User: The target is a bacterial protein containing a HicB-like antitoxin domain, possibly just one domain of it, and the binder is an antibody Fv. Where do they meet?

Target: MSLQDYTTVIRPDDNGTYVAYIPAITGCHAWGQTPDEARAELINVFAMIQEEYAEKGLPMPHDVELVIANAS

Starting design: VH: EVQLVESGGGLVQPGGSLRLSCAASGFTFRGYGMHWVRQAPGKGLEWVAEFDGDDGNTYYADSVKGRFTISADTSKNTAYLQMNSLRAEDTAVYYCARNRSRSSPYYPNRSMGYWGQGTLVTVSS VL: DIQMTQSPSSLSASVGDRVTITCRASQSVRRLLAWYQQKPGKAPKLLIYSASTLQSGVPSRFSGSRSGTDFTLTISSLQPEDFATYYCQQGYSDVVTFGQGTKVEIK

A model of the two together, with the target as the first chain:
Amino acid sequence: MSLQDYTTVIRPDDNGTYVAYIPAITGCHAWGQTPDEARAELINVFAMIQEEYAEKGLPMPHDVELVIANAS
Amino acid sequence: EVQLVESGGGLVQPGGSLRLSCAASGFTFRGYGMHWVRQAPGKGLEWVAEFDGDDGNTYYADSVKGRFTISADTSKNTAYLQMNSLRAEDTAVYYCARNRSRSSPYYPNRSMGYWGQGTLVTVSS
Amino acid sequence: DIQMTQSPSSLSASVGDRVTITCRASQSVRRLLAWYQQKPGKAPKLLIYSASTLQSGVPSRFSGSRSGTDFTLTISSLQPEDFATYYCQQGYSDVVTFGQGTKVEIK
């Protein structure tokens, strides 16, 4: 499983920074001063998670289905 | 801008004690790991201790365990290194350093992106 | 403790040379390896983190790579400001360790 196989969410945080995370993987999150920085940090966190799963011989979680509440 | 300023170094006799301070500015301590790294004259870098800003856990090199205590006061944005039972081999410049990014509870992030200028500790008879 | 063994201990090079420094971990450190540059009288400066990711503000002539427990720092075309001592550092185990350093000198 690669990063492109997962839904990534990037949003403003309370303190003027940005958080990027993968809903399918608990604890897979990172911060940055800009959305691009948060995404770049997430790449490093994800690579660590991939290596952990590979070392333990565990399959990575499947992605979640993102359901967007309509604002109509 | 992130800045780290060490203080408290000086000359001390073997068996003595010193307390080093690392005053931080430009960021809030919460979530960041803080380290002390020392360098004896003409020698390489030696990691000494870490305070984990997420959970408050501390880690020490074997050479200082039981003699040194790292701590932090988040209200003053300051980290400390209490050094007891000092020995001649503790003579070094002591740097404080911060992890380049916030620690994730899931994965350690211990690349040290920000460093102070260092404070000299000399342990001599 | 995880030992980090750098080689060479020192090297001489000319401006424009390609310089390669290696670091071997005594056991797996995953990708949790950083490279630092230090000039005399100055604090270390982070160059590379996560084995191969360039720190912001570091020139692109610096690169890092990993093969298992062997790590490499490469300077593609050495510049006058690159004469310094370089250290690797693992951050995987509870006890953080540095390599012994590699001094890069002018030929």
């Amino acid at each position: 499983m690669s990063l492109q196989d997962y839904t990534t969410v990037i949003r403003p945080d309370d303190n003027g920074t940005y958080v990027a995370y993968i809903p399918a993987i608990t604890g897979c999150h990172a911060w940055g001063q800009t959305p691009d920085e948060a995404r770049a940090e997430l790449i490093n966190v994800f690579a660590m998670i991939q290596e952990e799963y590979a070392e333990k011989g565990l399959p990575m979680p499947h992605d979640v289905e993102l359901v967007i509440a309509n604002a109509s | 801008e992130v800045q780290l300023v060490e203080s408290g170094g000086g000359l001390v006799q073997p068996g003595g004690s010193l307390r080093l301070s690392c005053a931080a500015s430009g960021f809030t301590f919460r979530g960041y790991g803080m380290h002390w790294v020392r360098q004896a004259p003409g020698k390489g870098l030696e990691w000494v201790a870490e305070f984990d800003g997420d959970d408050g856990n501390t880690y020490y090199a074997d050479s200082v365990k039981g003699r040194f205590t790292i701590s932090a006061d988040t209200s003053k944005n300051t980290a400390y290194l209490q050094m007891n039972s000092l020995r001649a081999e503790d003579t070094a410049v002591y740097y404080c350093a911060r992890n380049r990014s916030r620690s994730s509870p899931y994965y350690p992030n211990r690349s040290m992106g920000y460093w102070g200028q260092g404070t000299l500790v000399t342990v001599s008879s | 403790d995880i030992q980090m063994t750098q080689s060479p201990s020192s090297l001489s090079a000319s401006v424009g040379d390609r310089v390669t420094i290696t670091c071997r971990a005594s056991q797996s450190v995953r990708r949790l390896l950083a490279w630092y540059q230090q000039k005399p009288g100055k604090a270390p400066k982070l160059l590379i983190y996560s084995a191969s990711t360039l720190q912001s503000g570091v020139p692109s002539r610096f690169s890092g790579s990993r093969s298992g427990t062997d790590f490499t720092l490469t300077i593609s075309s050495l510049q006058p400001e690159d004469f310094a001592t370089y250290y690797c550092q693992q951050g995987y185990s509870d006890v953080v360790t540095f390599g012994q350093g590699t001094k890069v000198e002018i030929k």

Model: The site centres on a target helix, where Val45, Ala47, Met48 and Ile49 form a hydrophobic patch among Glu41, Glu51, Glu52 and Glu55. It extends to Gly27 in a loop and Trp31 on a strand. Binder residues are marked HC (heavy chain) or LC (light chain), numbered sequentially along each. All structures here are predicted, and the binding outcomes are computed from them, not measured.

User: What happens with HC S104A and Y107K together?

Model: In CDR-H3, HC Ser104 grazes target His29, while HC Tyr107 rests on target Val45 and Met48. The variant ties with the starting design, which remains the baseline. HC Ala104 brushes target His29 and Trp31, and HC Lys107 just reaches target Met48. A new hydrogen bond from HC Tyr106 to target Glu52 may offset the lost packing.

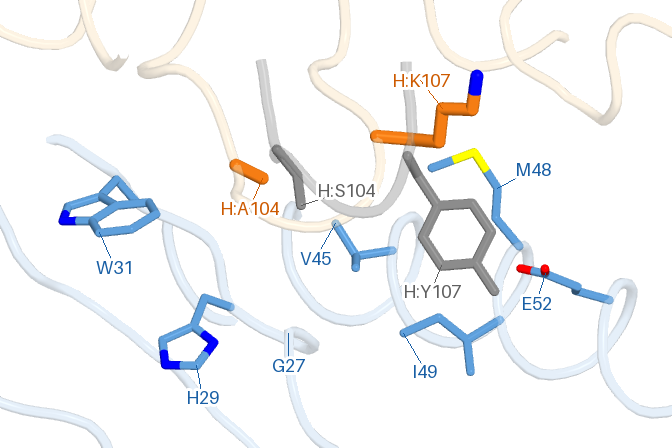
HC S104A and Y107K near target His29, Trp31, Val45 and Met48, with old side chains gray, new ones orange and target residues blue. The close-ups each come from a single predicted structure, whose polar contacts are dashed; only those that persist from model to model count as bonds in the text.

User: And HC R100S?

Model: HC Arg100, in CDR-H3, forms a salt bridge with target Glu41. Serine performs about equally in silico and is not kept. It has no stable contact, but LC Tyr49 now packs against and hydrogen-bonds to target Glu41, possibly compensating.

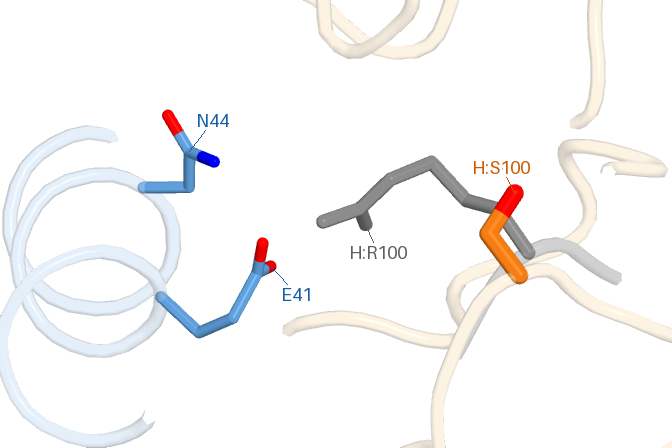
HC R100S beside target Glu41 and Asn44.

User: What about LC R30A with L32V?

Model: Both sit in CDR-L1. LC Arg30 lies against target Glu51 and salt-bridges Glu55, while LC Leu32 meets target Met48. This variant underperforms the baseline in silico. It cannot be placed reliably on the target; losing charge and hydrophobic bulk could both matter, but their effects are not separated.

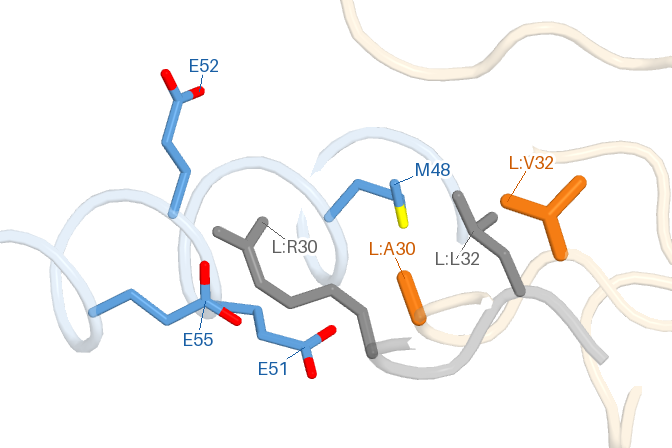
LC R30A and L32V with target Met48, Glu51, Glu52 and Glu55.

User: How does HC Y107I fare?

Model: It replaces the ring lying on target Val45 and Met48 with a branched aliphatic group. In silico, it underperforms. No dependable binding arrangement emerges, suggesting that hydrophobicity alone is insufficient here.

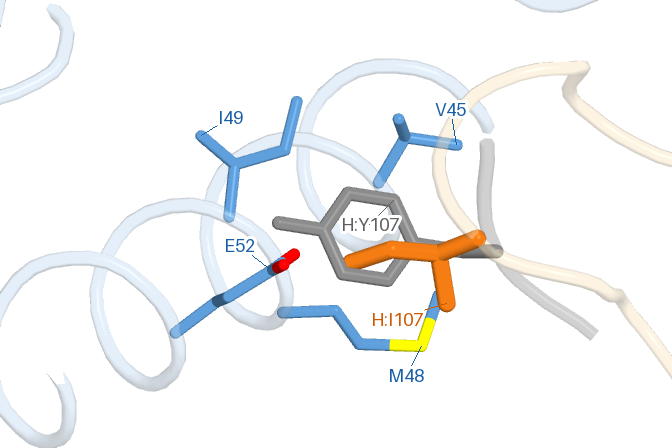
HC Y107I near target Val45, Met48, Ile49 and Glu52.

User: And HC Y107G?

Model: This removes the side chain covering target Val45 and Met48 altogether. The variant underperforms in silico, again with uncertain placement. Since lysine is tolerated alongside HC S104A, reach may matter more than aromaticity.

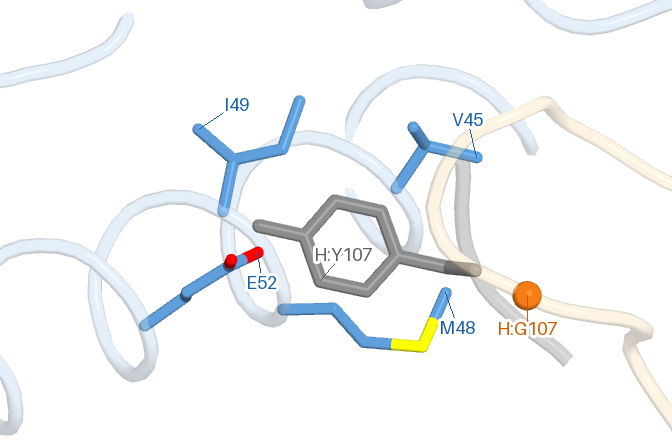
HC Y107G near target Val45, Met48, Ile49 and Glu52.

User: What does LC R30K do?

Model: It keeps the positive charge where arginine contacts target Glu51 and pairs with Glu55. The variant outperforms the start in silico and becomes the baseline. LC Lys30 retains those contacts, adds a salt bridge to target Glu52 and leans on Met48, while HC Pro105 settles against target Gly27. Lysine's smaller charged tip may fit better between the glutamates.

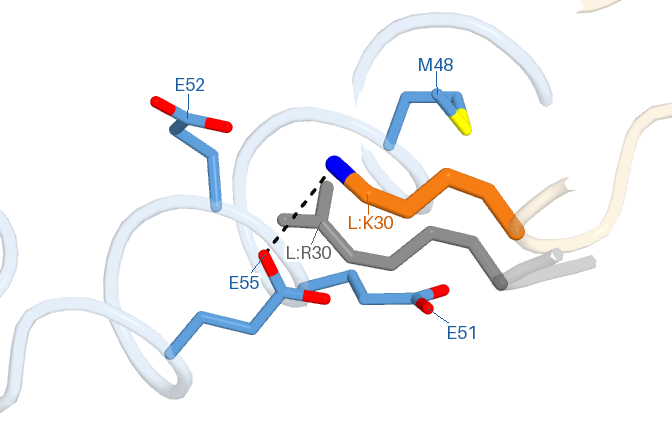
LC R30K among target Met48, Glu51, Glu52 and Glu55.

User: What about HC G31D with LC R31L?

Model: HC Gly31, in CDR-H1, has no lasting contact. LC Arg31, in CDR-L1, lies on target Ala47 and Met48 and salt-bridges Glu51. Together the changes outperform the baseline in silico, and both are carried forward. HC Asp31 hydrogen-bonds to target Asn15, and HC Arg102 gains a salt bridge to target Asp13. LC Leu31 gives up the charge pair but keeps the packing. Leucine may suit that nonpolar patch, though this variant cannot apportion credit.

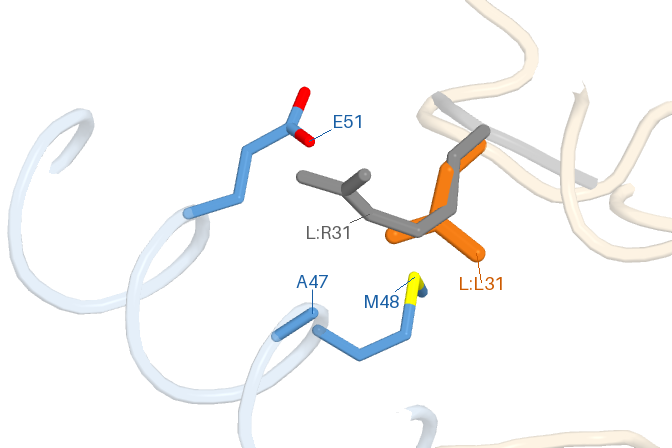
LC R31L beside target Ala47, Met48 and Glu51.

User: And LC V95T?

Model: LC Val95, in CDR-L3, makes no consistent target contact. The prediction hardly moves, so the baseline stands. Threonine is equally uninvolved, although LC Ser50 now nestles against target Asn44.

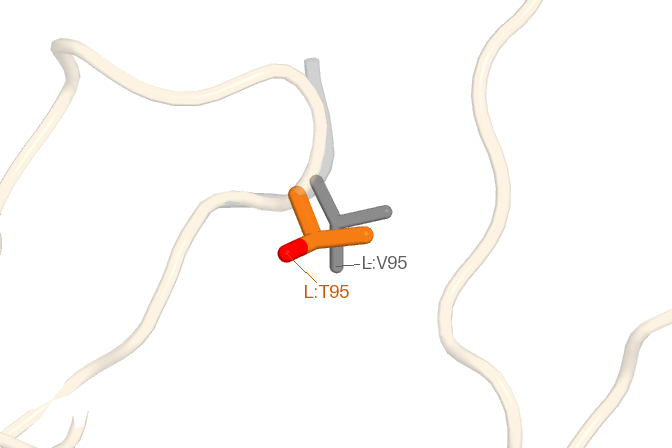
LC V95T, with no target residue close enough to draw.

User: How about LC L32I?

Model: LC Leu32 sits against target Met48. Its isomer comes out level in silico and is not adopted. Isoleucine preserves that contact, and LC Ser50 again meets target Asn44. An aliphatic side chain of the same size appears acceptable.

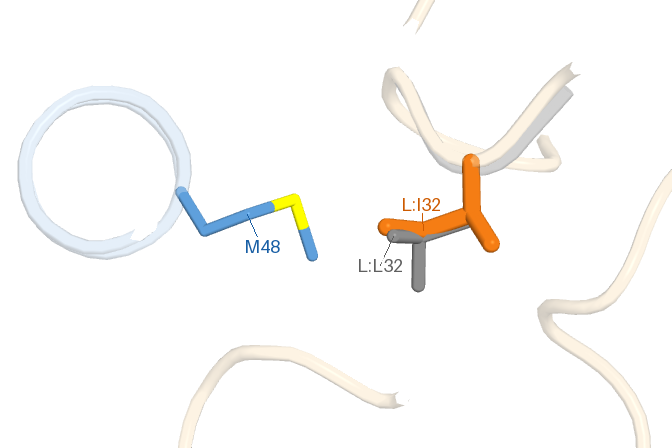
LC L32I beside target Met48.

User: What happens with LC L31R and L32F?

Model: LC Leu31 covers target Ala47 and Met48, and LC Leu32 shares that methionine. The pair underperforms by a wide margin in silico. Both new residues touch target Met48, and LC Arg31 regains its bridge to target Glu51 but leaves Ala47. LC Lys30 also loses its packing against target Glu51. Crowding in CDR-L1 is plausible, but neither change alone can be blamed.

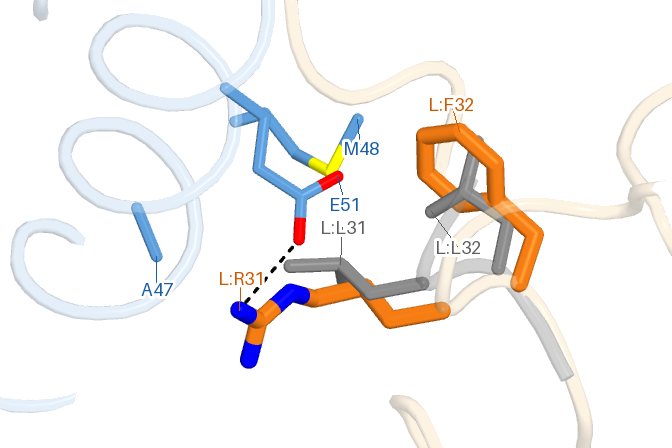
LC L31R and L32F with target Ala47, Met48 and Glu51.

User: And LC L32Y alone?

Model: This puts a ring where leucine meets target Met48. In silico, the variant greatly underperforms the baseline. Tyrosine keeps the contact, but CDR-H3 sits differently: HC Tyr107 gains packing with target Ile49 and a hydrogen bond to Glu52, while HC Ser104 and Pro105 lose target His29 and HC Tyr106 loses target Ile49. The ring is probably too bulky, disturbing the neighbouring loop.

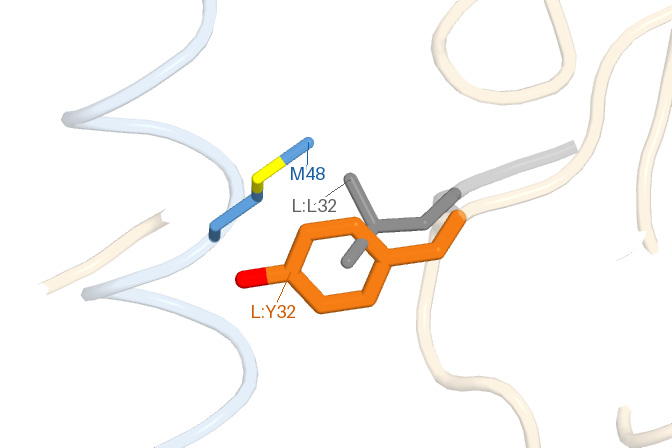
LC L32Y beside target Met48.

User: What does LC L31V do?

Model: It shortens the leucine spanning target Ala47 and Met48. Valine underperforms in silico. It contacts only the methionine, and the hydrogen bond from HC Asp31 to target Asn15 disappears. Valine likely lacks the length to cover the patch.

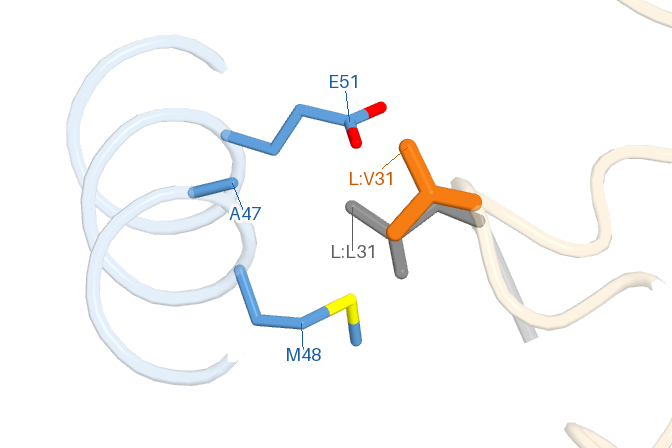
LC L31V near target Ala47, Met48 and Glu51.

User: What about LC Y49E with S50L?

Model: Framework residue LC Tyr49 skims target Glu41 and Asn44, and LC Ser50, in CDR-L2, grazes that asparagine. The combination underperforms in silico. LC Leu50 packs against target Asn44 and Met48, but LC Glu49 lands near target Glu41. Repulsion between the acids may outweigh the added packing, though the leucine could also contribute to the loss.

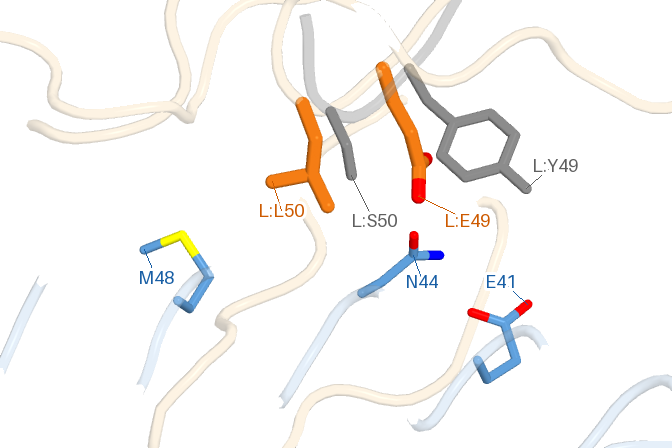
LC Y49E and S50L with target Glu41, Asn44 and Met48.

User: And LC Y49F?

Model: This removes the hydroxyl from the tyrosine lightly touching target Glu41 and Asn44. The computed result is a tie, so tyrosine stays. Phenylalanine brushes only target Asn44, and the hydroxyl seems dispensable in this baseline.

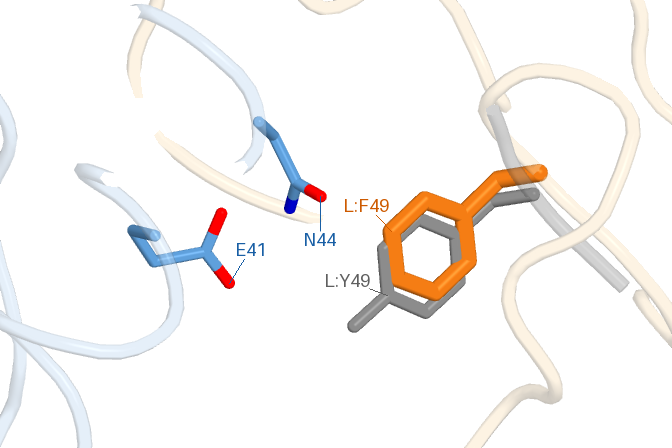
LC Y49F near target Glu41 and Asn44.

User: How does HC D31A fare?

Model: HC Asp31 hydrogen-bonds to target Asn15. Alanine roughly matches it in silico, leaving the baseline unchanged. The bond is lost, while LC Ser50 gains packing with target Asn44. That hydrogen bond may contribute little.

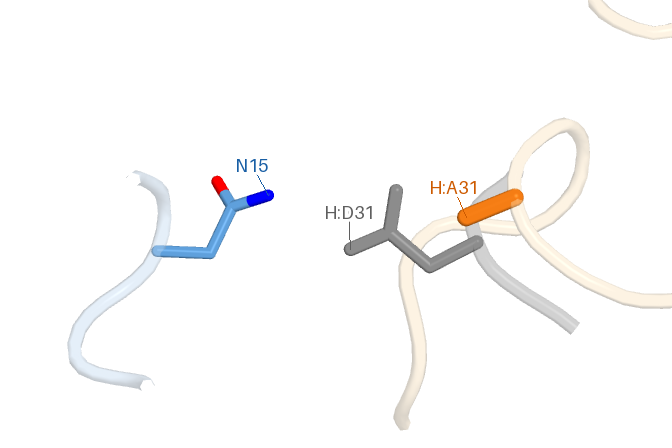
HC D31A beside target Asn15.

User: What about HC P105E with LC K30R?

Model: HC Pro105, in CDR-H3, rests on target Gly27 and His29. LC Lys30 lies against target Met48 and Glu51 and bridges Glu52 and Glu55. This variant underperforms in silico. LC Arg30 keeps the same partners, but HC Glu105 only grazes target Gly27, and HC Ser104 loses its packing with target His29. That points toward proline's removal, but arginine also trails lysine in the earlier comparison, so both may contribute.

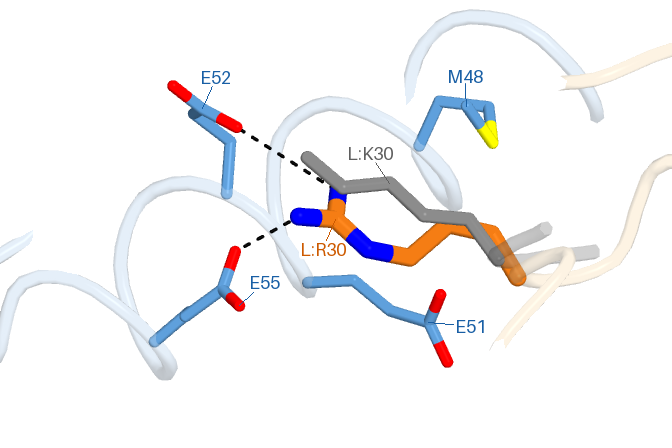
LC K30R among target Met48, Glu51, Glu52 and Glu55.

User: And HC D31K?

Model: This reverses the charge of the aspartate bonded to target Asn15. It makes no clear difference in silico, and aspartate is retained. Lysine finds no stable partner. Such tolerance suggests that LC R31L drives the earlier joint gain, although simply replacing HC Gly31 might also help.

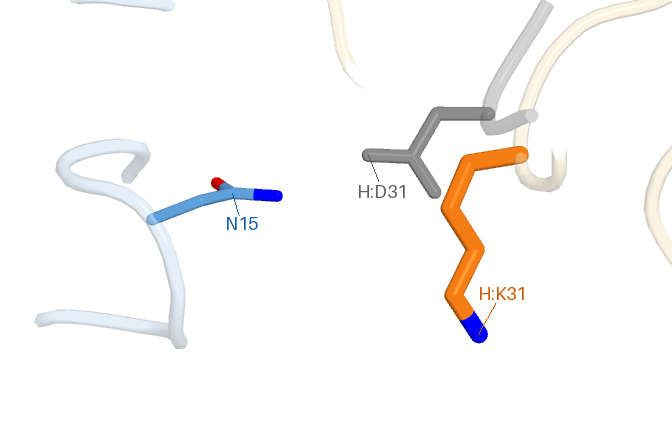
HC D31K beside target Asn15.

User: What does HC S101G do?

Model: HC Ser101, in CDR-H3, makes glancing contact with target Trp31 and Glu41. Glycine outperforms it in silico and joins the baseline. It has no steady contact itself, while LC Ser50 packs against target Asn44. That contact also appears in tied variants, so the contacts do not explain the gain. Extra backbone freedom may help the loop settle.

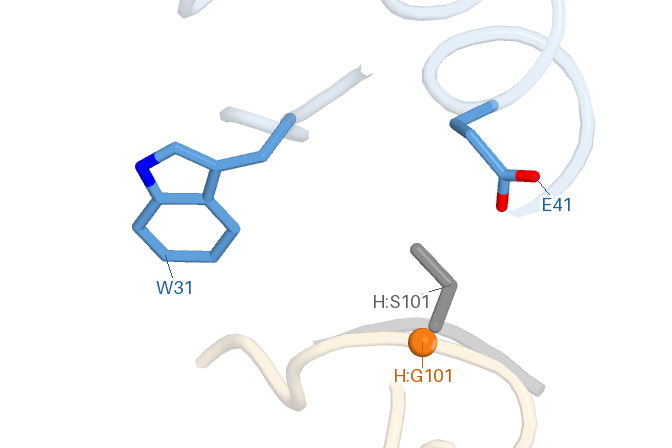
HC S101G near target Trp31 and Glu41.

User: Which design is best overall?

Model: The one carrying HC G31D and S101G with LC R30K and R31L. It far outperforms the start in silico, with moderate confidence in its predicted interface.

Final design: VH: EVQLVESGGGLVQPGGSLRLSCAASGFTFRDYGMHWVRQAPGKGLEWVAEFDGDDGNTYYADSVKGRFTISADTSKNTAYLQMNSLRAEDTAVYYCARNRGRSSPYYPNRSMGYWGQGTLVTVSS VL: DIQMTQSPSSLSASVGDRVTITCRASQSVKLLLAWYQQKPGKAPKLLIYSASTLQSGVPSRFSGSRSGTDFTLTISSLQPEDFATYYCQQGYSDVVTFGQGTKVEIK

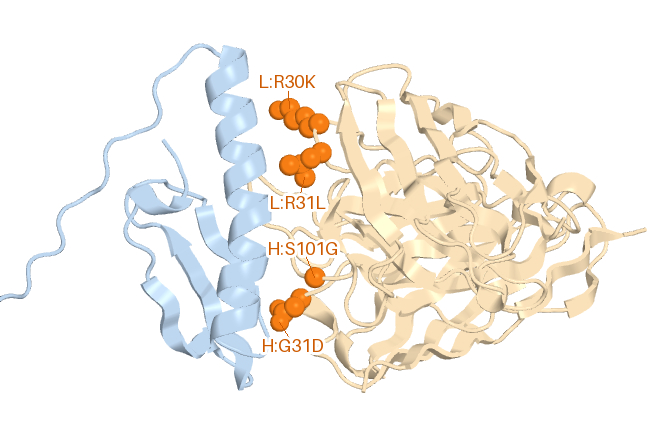
The whole final complex, with the target pale blue, the binder pale orange and side chains that differ from the start as orange spheres.

User: What does this target want from a binder?

Model: The predictions favor hydrophobic packing around target Met48, bordered by positive charges. In CDR-L1, that means lysine at LC 30 for target Glu52 and Glu55, leucine at LC 31 across target Ala47 and Met48, and leucine or isoleucine at LC 32. LC Arg66 pairs with target Glu51, and HC Arg100 with target Glu41, though the latter bridge appears replaceable.

In CDR-H3, they favor glycine at HC 101 and a long side chain such as tyrosine at HC 107, over target Asn44, Val45 and Met48. HC Ser104, Pro105 and Tyr106 together cover target Gly27, His29, Ile49 and Glu52, while HC Arg102 engages target Asp13 and Trp31. HC Arg102, HC Tyr106 and LC Arg66 are never varied, so their value is inferred from contacts alone. HC Thr28 and Asp31 hydrogen-bond to target Asn15, but HC 31 accepts quite different side chains.

The predictions argue against aromatic rings at LC 32, valine at LC 31 and short side chains at HC 107. More tentatively, because the evidence comes from paired changes, they disfavor acidic residues at LC 49 and HC 105.